Side-chain changes in an antibody Fv modelled against a DUF3572 family protein

The target was a DUF3572 family protein from Sphingomonadales, with the sequence: MDPILALRALTEILSDETMRGRFLDLTGYDPATLRARAGEPDVANAVASFLNGHEPDLLAIARALDVKPEALAR

The starting Fv, numbered sequentially along its heavy (H:) and light (L:) chains, was: VH: QVQLQQPGSELVRPGASVKLSCKASGYNSDFPNTHWVKQRPGQGLEWIGNILELLAYANYNEKFKRKATLTVDTSSNTAYMELSSLTSEDSAVYFCTVRKFEYWGQGTSVTVSS VL: DVVMTQTPLSLPVSLGDQASISCRSSQSVLSDYGENLLHWYLQKPGQSPKLLIYKASNRASGVPDRFSGSGSGTDFTLKISRVEAEDLGVYFCSQSDYRPITFGGGTKLEIK

Here is the predicted structure of the unmutated complex.
């Protein structure tokens, strides 16, 4: 996933209380780690894996970013 | 008891820039997300964009991406919006709001006058 | 952008009347989670907007039960069962399913 696109997606995920909770629970990240490392490839991979794992999340983020879901799933 | 403090008014000249502040108090979250909204007199509301403090990353309404710059200062719990190249069309009240538009500042009235 | 169209633009009432305000979106705001991401606000003169209803039908904290929201997809309604003086002002709808977040043009609730 493009690093800038991943950062945009992460921002939308963390902006929604419910999706944020699922993301943090599934990835094990804490806020301090995300603040320090959000632009790193490891976080981008975690975002992609999170969205690939639940289609409603993928589609919601694609709508919020005005991108095709395929751009987030890869 | 979340409160958002905004300056009441700003008088600025055409072509100048202005930086508006939004200071939060009573808001203890690792995920402050500040939205900015424009309202011209007697008109509706326009979403400018938002900034997530954790990542210091801003999303913009395309209409405002060349007009507004959103920033945050985590040490002072203050979000900022800078408006550039001001024209009379920028004369409006600008609100900040958090928690999915649940809490609003009282707005800053910007008047662009030559 | 998703266009939010409110009707009427002005709604004159007497105190105690029922009021009904319509909001229509240019495309469905029913999310992939089955939630209508449609919200209602009241702005009184000289004040900031105040959230009344979120996700089409949920009253925000402290909002009296004379306010109710209904609808799904593209057609939404805000009802006030008995208008009080404190209810006067401009009502806005908004959608948050798509970016940019967009607002309706407003409906002014005012005394006849």
């Amino acid at each position: 996933m493009d690093p800038i696109l991943a950062l945009r997606a992460l921002t939308e995920i963390l902006s929604d209380e419910t999706m944020r909770g699922r993301f943090l629970d599934l990835t094990g990240y804490d806020p301090a780690t995300l603040r320090a490392r959000a632009g790193e490839p490891d976080v981008a991979n975690a975002v992609a894996s999170f969205l690939n794992g639940h289609e409603p999340d993928l589609l919601a983020i694609a709508r919020a970013l005005d991108v095709k879901p395929e751009a987030l799933a890869r | 008891q979340v409160q958002l403090q905004q300056p009441g008014s700003e008088l600025v000249r055409p072509g100048a820039s202005v930086k508006l502040s939004c200071k939060a108090s009573g808001y203890n979250s690792d995920f402050p997300n500040t939205h900015w909204v424009k309202q011209r007199p007697g008109q509706g509301l326009e979403w400018i964009g938002n900034i997530l403090e954790l990542l210091a990353y801003a999303n913009y309404n395309e209409k405002f991406k060349r007009k507004a710059t959103l920033t945050v200062d985590t040490s002072s719990n203050t979000a900022y919006m800078e408006l550039s190249s001001l024209t009379s069309e920028d004369s409006a009240v600008y609100f900040c709001t958090v928690r999915k538009f649940e809490y609003w500042g009282q707005g800053t009235s910007v008047t662009v006058s030559s | 952008d998703v266009v939010m169209t409110q009707t009427p633009l002005s709604l004159p009432v007497s105190l105690g009347d029922q009021a009904s305000i319509s909001c229509r979106s240019s495309q469905s705001v029913l999310s992939d989670y089955g939630e209508n991401l449609l919200h209602w606000y009241l702005q009184k003169p000289g004040q900031s907007p105040k959230l009344l209803i979120y996700k089409a039908s949920n009253r925000a904290s402290g909002v009296p039960d004379r306010f109710s929201g209904s609808g799904s997809g593209t057609d939404f309604t805000l009802k006030i069962s008995r208008v009080e003086a404190e209810d006067l002002g401009v009502y806005f709808c908004s959608q948050s399913d798509y970016r940019p977040i967009t607002f309706g043009g407003g409906t002014k609730l005012e005394i006849k």

All structures and effects described here were predicted by computation, and none was measured experimentally.

The first mutant, H:D30G, removed a CDR-H1 side chain that rested against P31 of the target (target residues are written without a prefix). Carrying this change, the modelled complex appeared far less stable than the starting one. The glycine made no lasting contact, and the neighbouring H:F31 lost L14, although H:L54 gained a backbone hydrogen bond to R35. The aspartate may have helped to hold the loop in shape, something the flexible glycine would do poorly.

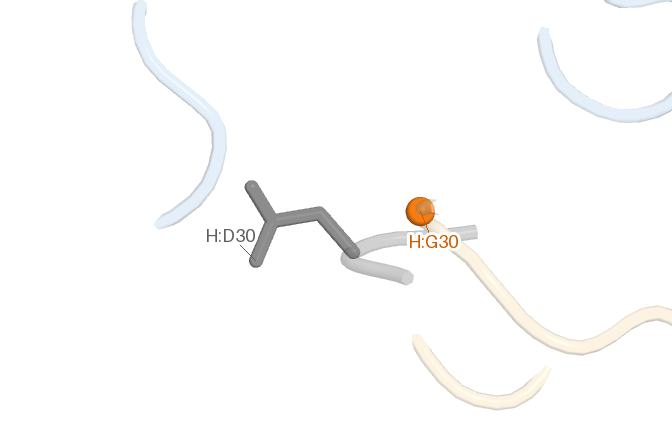
H:D30G with the old binder laid onto the new pose and no target residue near enough to draw; close-ups show the old side chain in gray, the new in orange and target residues in blue. Only one of the repeated predictions is pictured each time, with dashes for its possible hydrogen bonds; the text goes by what most predictions agree on, which may be fewer bonds.

H:F31Y added a hydroxyl group to the ring that lay among L14, R20, L24 and P31. For this variant, the predicted affinity improved, and it became the best design so far. The tyrosine kept the same partners, while H:L54 now also reached L34. No hydrogen bond appeared for the hydroxyl, so the benefit may have come from closer packing across this largely hydrophobic patch.

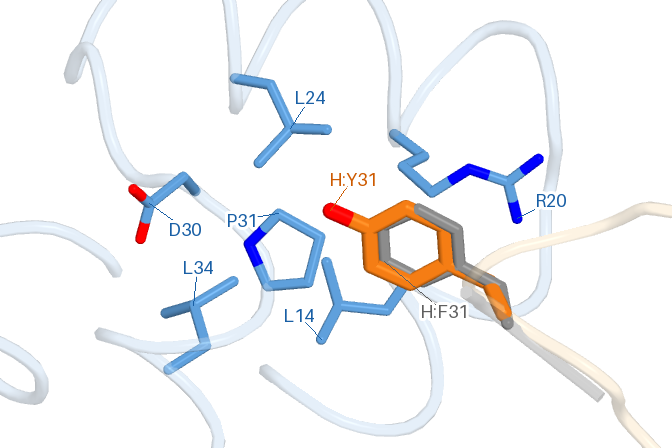
H:F31Y among target residues L14, R20, L24, P31 and L34.

H:L52F + H:L55F + H:Y57T remodelled CDR-H2, where H:L52 touched T11 and L14, H:L55 touched L10, T11 and L14, and H:Y57 lay along L7, R8 and T11. Binding of this mutant was predicted to be much weaker than that of the best design so far. No reliable bound arrangement emerged. The phenylalanines may have crowded the helix surface, or the threonine may have covered too little of it, but the effects could not be separated.

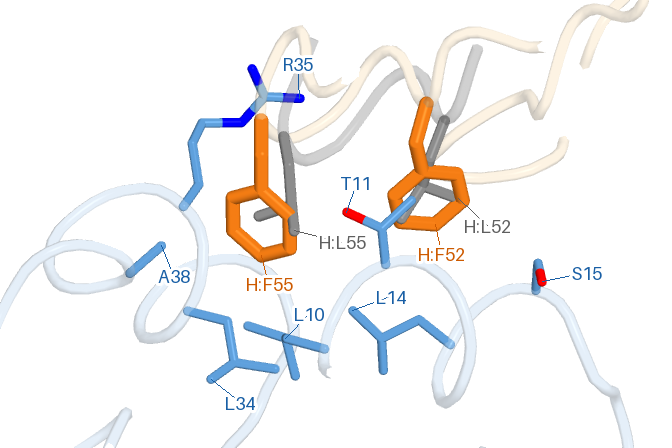
H:L52F and H:L55F near target residues L10, T11, L14 and A38.

In H:Y31W + H:Y57Q + H:R99N, the residues replaced were the tyrosine among L14, R20, L24 and P31, the tyrosine along L7, R8 and T11, and a CDR-H3 arginine that only grazed E17. With these changes, the computed complex appeared less stable. The tryptophan kept the same neighbours, the glutamine retained L7 and T11, and the asparagine had no stable partner. L:D32 gained P56, but H:D30 lost P31, H:L54 lost L34, and the salt bridge from H:K100 to D16 disappeared. The larger ring may have displaced nearby residues, although no single change could be blamed.

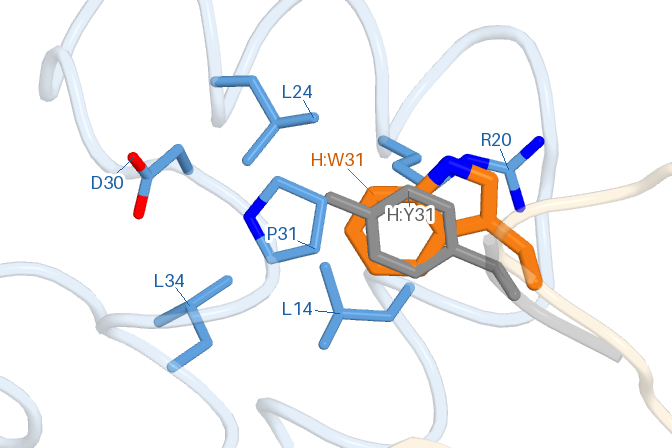
H:Y31W among target residues L14, R20, L24, P31 and L34.

H:Y57M altered the tyrosine along L7, R8 and T11 on its own. The predicted affinity rose, and the change was carried forward together with H:F31Y. The methionine packed against L7 and T11 but not R8, while H:L55 exchanged its contact with T11 for one with A38. A flexible, nonpolar side chain probably fitted this stretch of helix more easily than a rigid ring and allowed the adjacent leucine to settle differently.

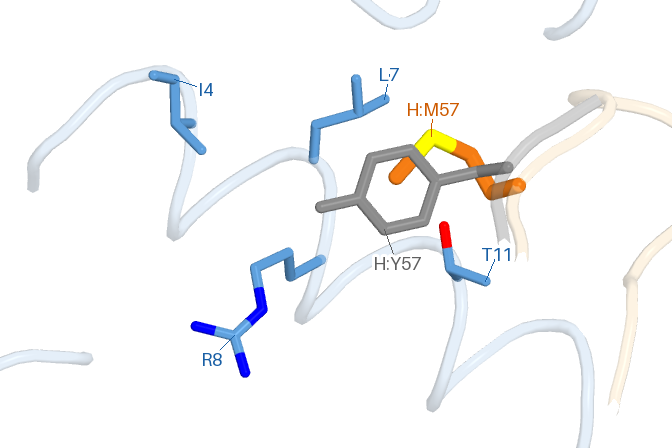
H:Y57M beside target residues L7, R8 and T11.

H:D30P returned to the aspartate resting on P31. The modelled binding was far weaker than that of the best design so far, and the Fv could not be placed on the target with confidence. Proline restricts the backbone whereas glycine loosens it, yet both fared badly here. This suggested that CDR-H1 depended on the aspartate side chain or on the conformation it supported.

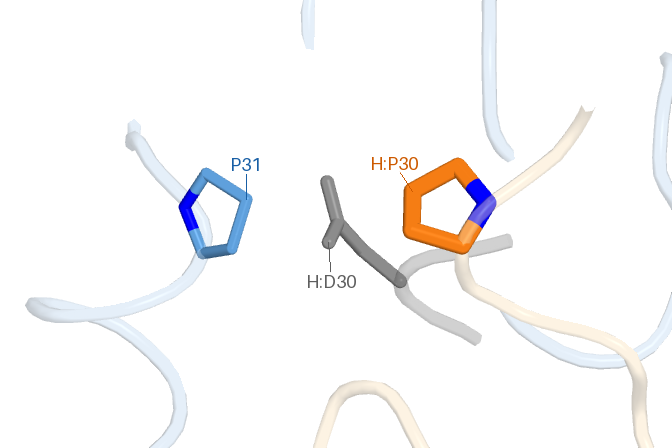
H:D30P near target residue P31.

L:R99P replaced a CDR-L3 arginine that formed a salt bridge with E12 and leaned on A64. Carrying the proline, the complex was predicted to be much less stable. The model gave no dependable binding geometry. Loss of the charge pair was a likely cause, although this mutant alone could not exclude distortion of the loop by proline.

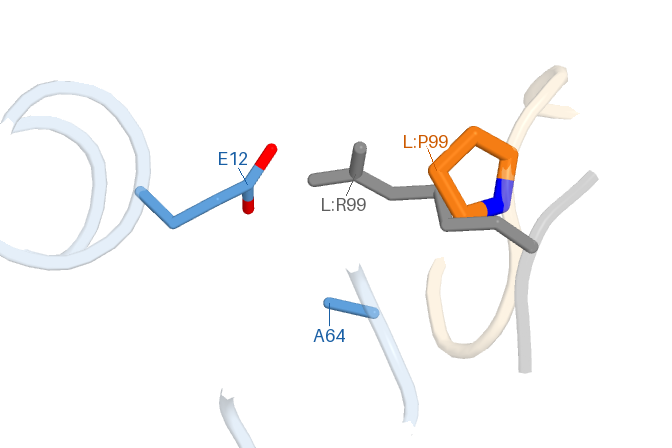
L:R99P near target residues E12 and A64.

L:D97G removed an aspartate in the same loop that lay against R63 and paired with its charge. The computed affinity held steady, and the change was not kept. The glycine scarcely reached R63, while L:Y33 gave up A60 and gained packing and a hydrogen bond with R22. These new contacts may have offset the loss, and R63 still had an acidic partner in L:D32.

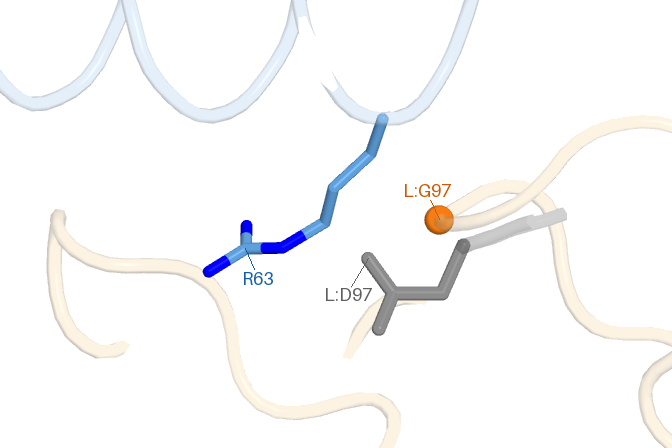
L:D97G beside target residue R63.

L:R99S put a small polar residue in place of the arginine that engaged E12 and A64. Binding was predicted to be far weaker than that of the best design so far, again without a trustworthy pose. Serine imposes none of the backbone constraints of proline, so the shared outcome pointed to the arginine itself, most plausibly its reach and its positive charge opposite E12.

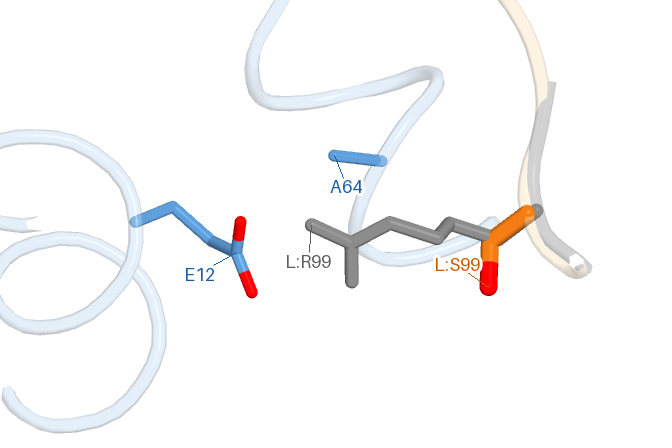
L:R99S near target residues E12 and A64, with the variant laid onto the earlier design's pose.

L:S31G altered a CDR-L1 serine that only brushed R63. The modelled complex appeared about as stable as the best design so far, which was retained. The glycine had no persistent contact, but L:D32 gained a hydrogen bond to the backbone of A60, and L:Y98 gained one to R63. The serine seemed to contribute little, and the added bonds brought no clear net benefit.

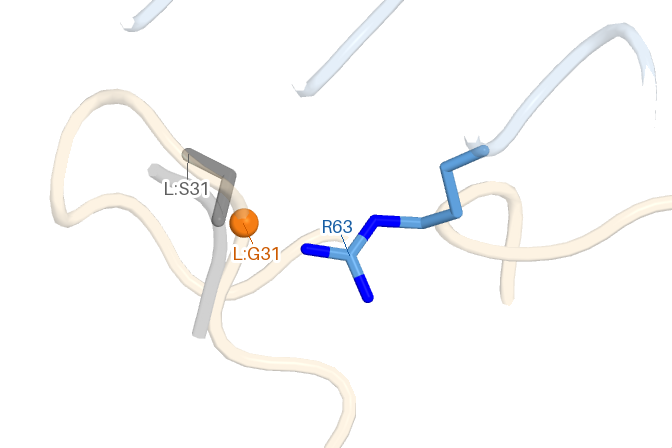
L:S31G near target residue R63.

H:R99K + L:D32P + L:D97E changed three charged residues. In the current model, H:R99 formed a salt bridge with E17, L:D32 touched P56 and L59 and paired with R63, and L:D97 both packed and paired with R63. For this variant, the predicted affinity improved, and all three changes entered the best design so far. The lysine made only marginal contact with E17, whereas the proline lay against P56, L59, A60 and R63. The glutamate preserved the packing and salt bridge at R63, to which L:L30 also made a backbone hydrogen bond. Broader nonpolar contact by the proline, with a charge partner for R63 maintained, was a plausible explanation, but none of these changes was tested alone.

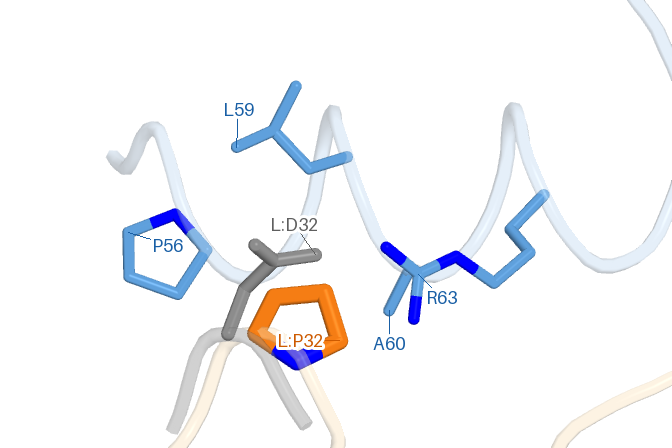
L:D32P against target residues P56, L59, A60 and R63.

H:L54Y + L:P32G + L:R99N replaced the leucine lying on P31, L34 and R35, the newly introduced proline on P56, L59, A60 and R63, and the arginine paired with E12. The computed binding was much weaker than that of the best design so far, and no convincing complex was obtained. Given the earlier mutants at L:R99, losing the arginine could have been sufficient, so little could be concluded about the other two positions.

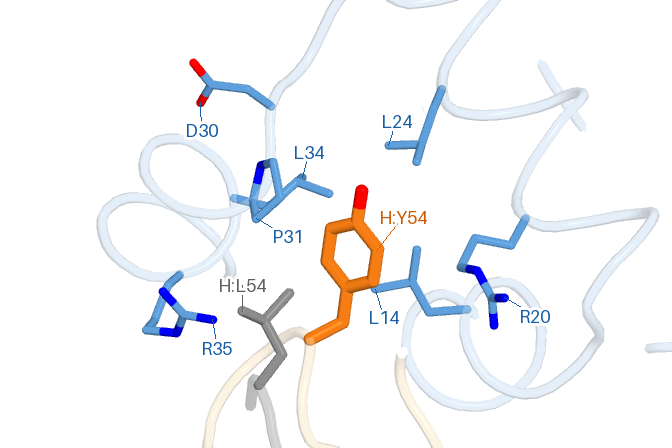
H:L54Y near target residues P31, L34 and R35.

H:Y31S + H:N59S + L:L30M affected the ring among L14, R20, L24 and P31, an asparagine hydrogen-bonded to E12, and a leucine whose backbone bonded to R63. With these changes, the predicted complex appeared less stable. The serines were left with only glancing contacts, H:S31 with R20 and H:S59 with E12. H:D30 lost P31 and H:L54 lost L34, although H:L55 regained T11. The methionine kept the bond to R63, as might be expected of a main-chain interaction. The shortened heavy-chain residues were therefore the likelier causes, in unknown proportion.

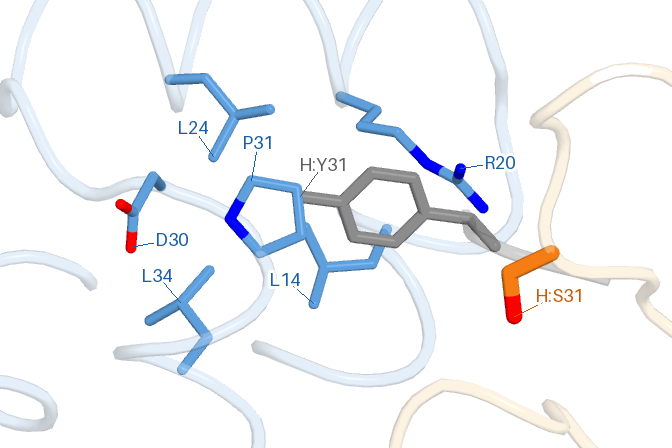
H:Y31S near target residues L14, R20, L24 and P31.

H:M57D introduced a charge in place of the methionine covering L7 and T11. The predicted affinity declined sharply. The aspartate touched and hydrogen-bonded to T11 but left L7, and the disturbance extended to CDR-H1, where H:Y31 lost L14 and L24 and H:D30 lost P31. New contacts formed from the H:Y31 backbone to R20, from H:N33 to S15 and from H:L54 to L14. These apparently could not compensate for the lost hydrophobic packing or for the cost of placing a carboxylate beside a leucine.

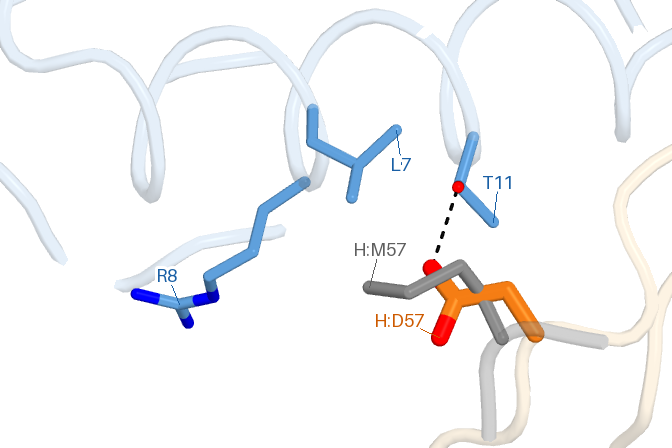
H:M57D beside target residues L7, R8 and T11.

L:L37Q changed a CDR-L1 leucine that had no steady contact with the target. Its modelled binding was on par with that of the best design so far, and the leucine was kept. The glutamine likewise found no partner, consistent with a position outside the binding surface.

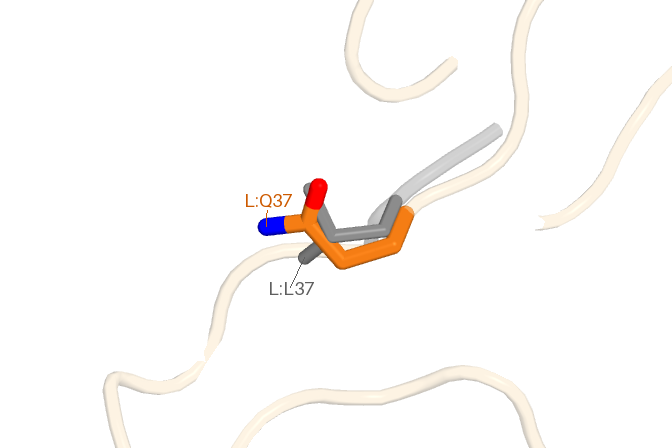
L:L37Q, with no target residue close enough to be drawn.

H:K100N neutralized the CDR-H3 lysine that formed a salt bridge with D16. The computed complex appeared about as stable as before, and the change was not adopted. The asparagine did not engage the target, but H:K99 now paired with E17. One charge pair may have substituted for the other, or neither may have contributed much.

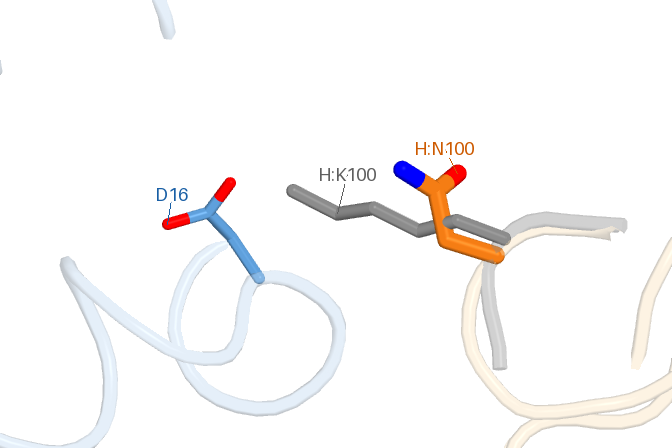
H:K100N near target residue D16.

H:L55V + L:P32D + L:E97P altered the leucine on L10, L14 and A38, the proline on P56, L59, A60 and R63, and the glutamate paired with R63. For this variant, the predicted affinity fell steeply. The shorter valine kept L14 and A38 but no longer reached L10. The restored aspartate paired with R63 and touched L59, leaving P56 and A60, while L:P97 only skimmed R63 and A64, and L:Y33 lost A60. Since R63 still had an acidic partner, thinner packing on both chains or strain in CDR-L3 seemed the more likely explanation, though the changes were not separated.

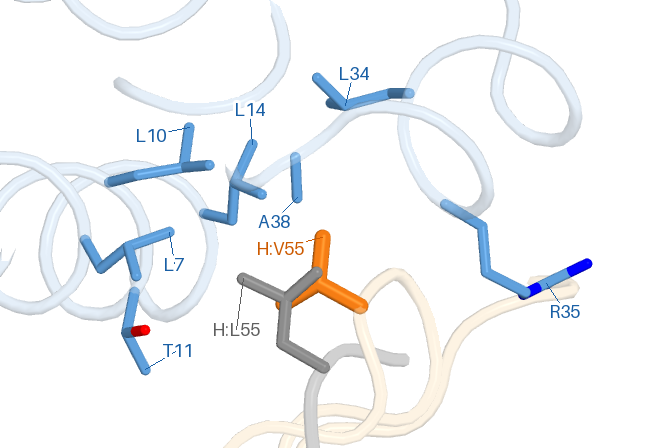
H:L55V near target residues L10, L14 and A38.

The best design overall carried H:F31Y + H:Y57M + H:R99K + L:D32P + L:D97E. It had a confidently modelled interface and was predicted to bind far better than the starting Fv. Its sequence was: VH: QVQLQQPGSELVRPGASVKLSCKASGYNSDYPNTHWVKQRPGQGLEWIGNILELLAMANYNEKFKRKATLTVDTSSNTAYMELSSLTSEDSAVYFCTVKKFEYWGQGTSVTVSS VL: DVVMTQTPLSLPVSLGDQASISCRSSQSVLSPYGENLLHWYLQKPGQSPKLLIYKASNRASGVPDRFSGSGSGTDFTLKISRVEAEDLGVYFCSQSEYRPITFGGGTKLEIK

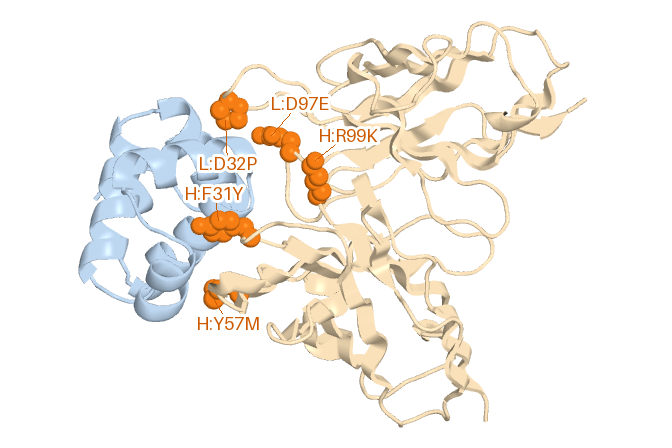
The final complex, with the target in pale blue, the binder in pale orange and the side chains that differ from the start as orange spheres.

Taken together, the predictions favored close nonpolar coverage of the target by the heavy chain. Position H:31 was best served by an aromatic ring among L14, R20, L24 and P31, with tyrosine preferred to phenylalanine, and H:57 by a flexible methionine on L7 and T11. Leucines at H:52, H:54 and H:55 covered the surface between them, although these were only ever varied in combination. On the light chain, the favored arrangement placed proline at L:32 against the helix from P56 to R63 and glutamate at L:97 beside R63, a pairing that arrived with H:R99K and was supported only as part of that set.

The predictions also favored keeping arginine at L:99 opposite E12 and aspartate at H:30 beside P31, since every replacement tried at either position was strongly unfavorable. They argued against a negative charge at H:57 and, less directly, against resizing the CDR-H2 leucines or the ring at H:31. By contrast, L:31, L:37 and H:100 each tolerated the substitution tried, as did L:97 while L:D32 was present, so a modelled salt bridge did not in itself mark a residue as essential.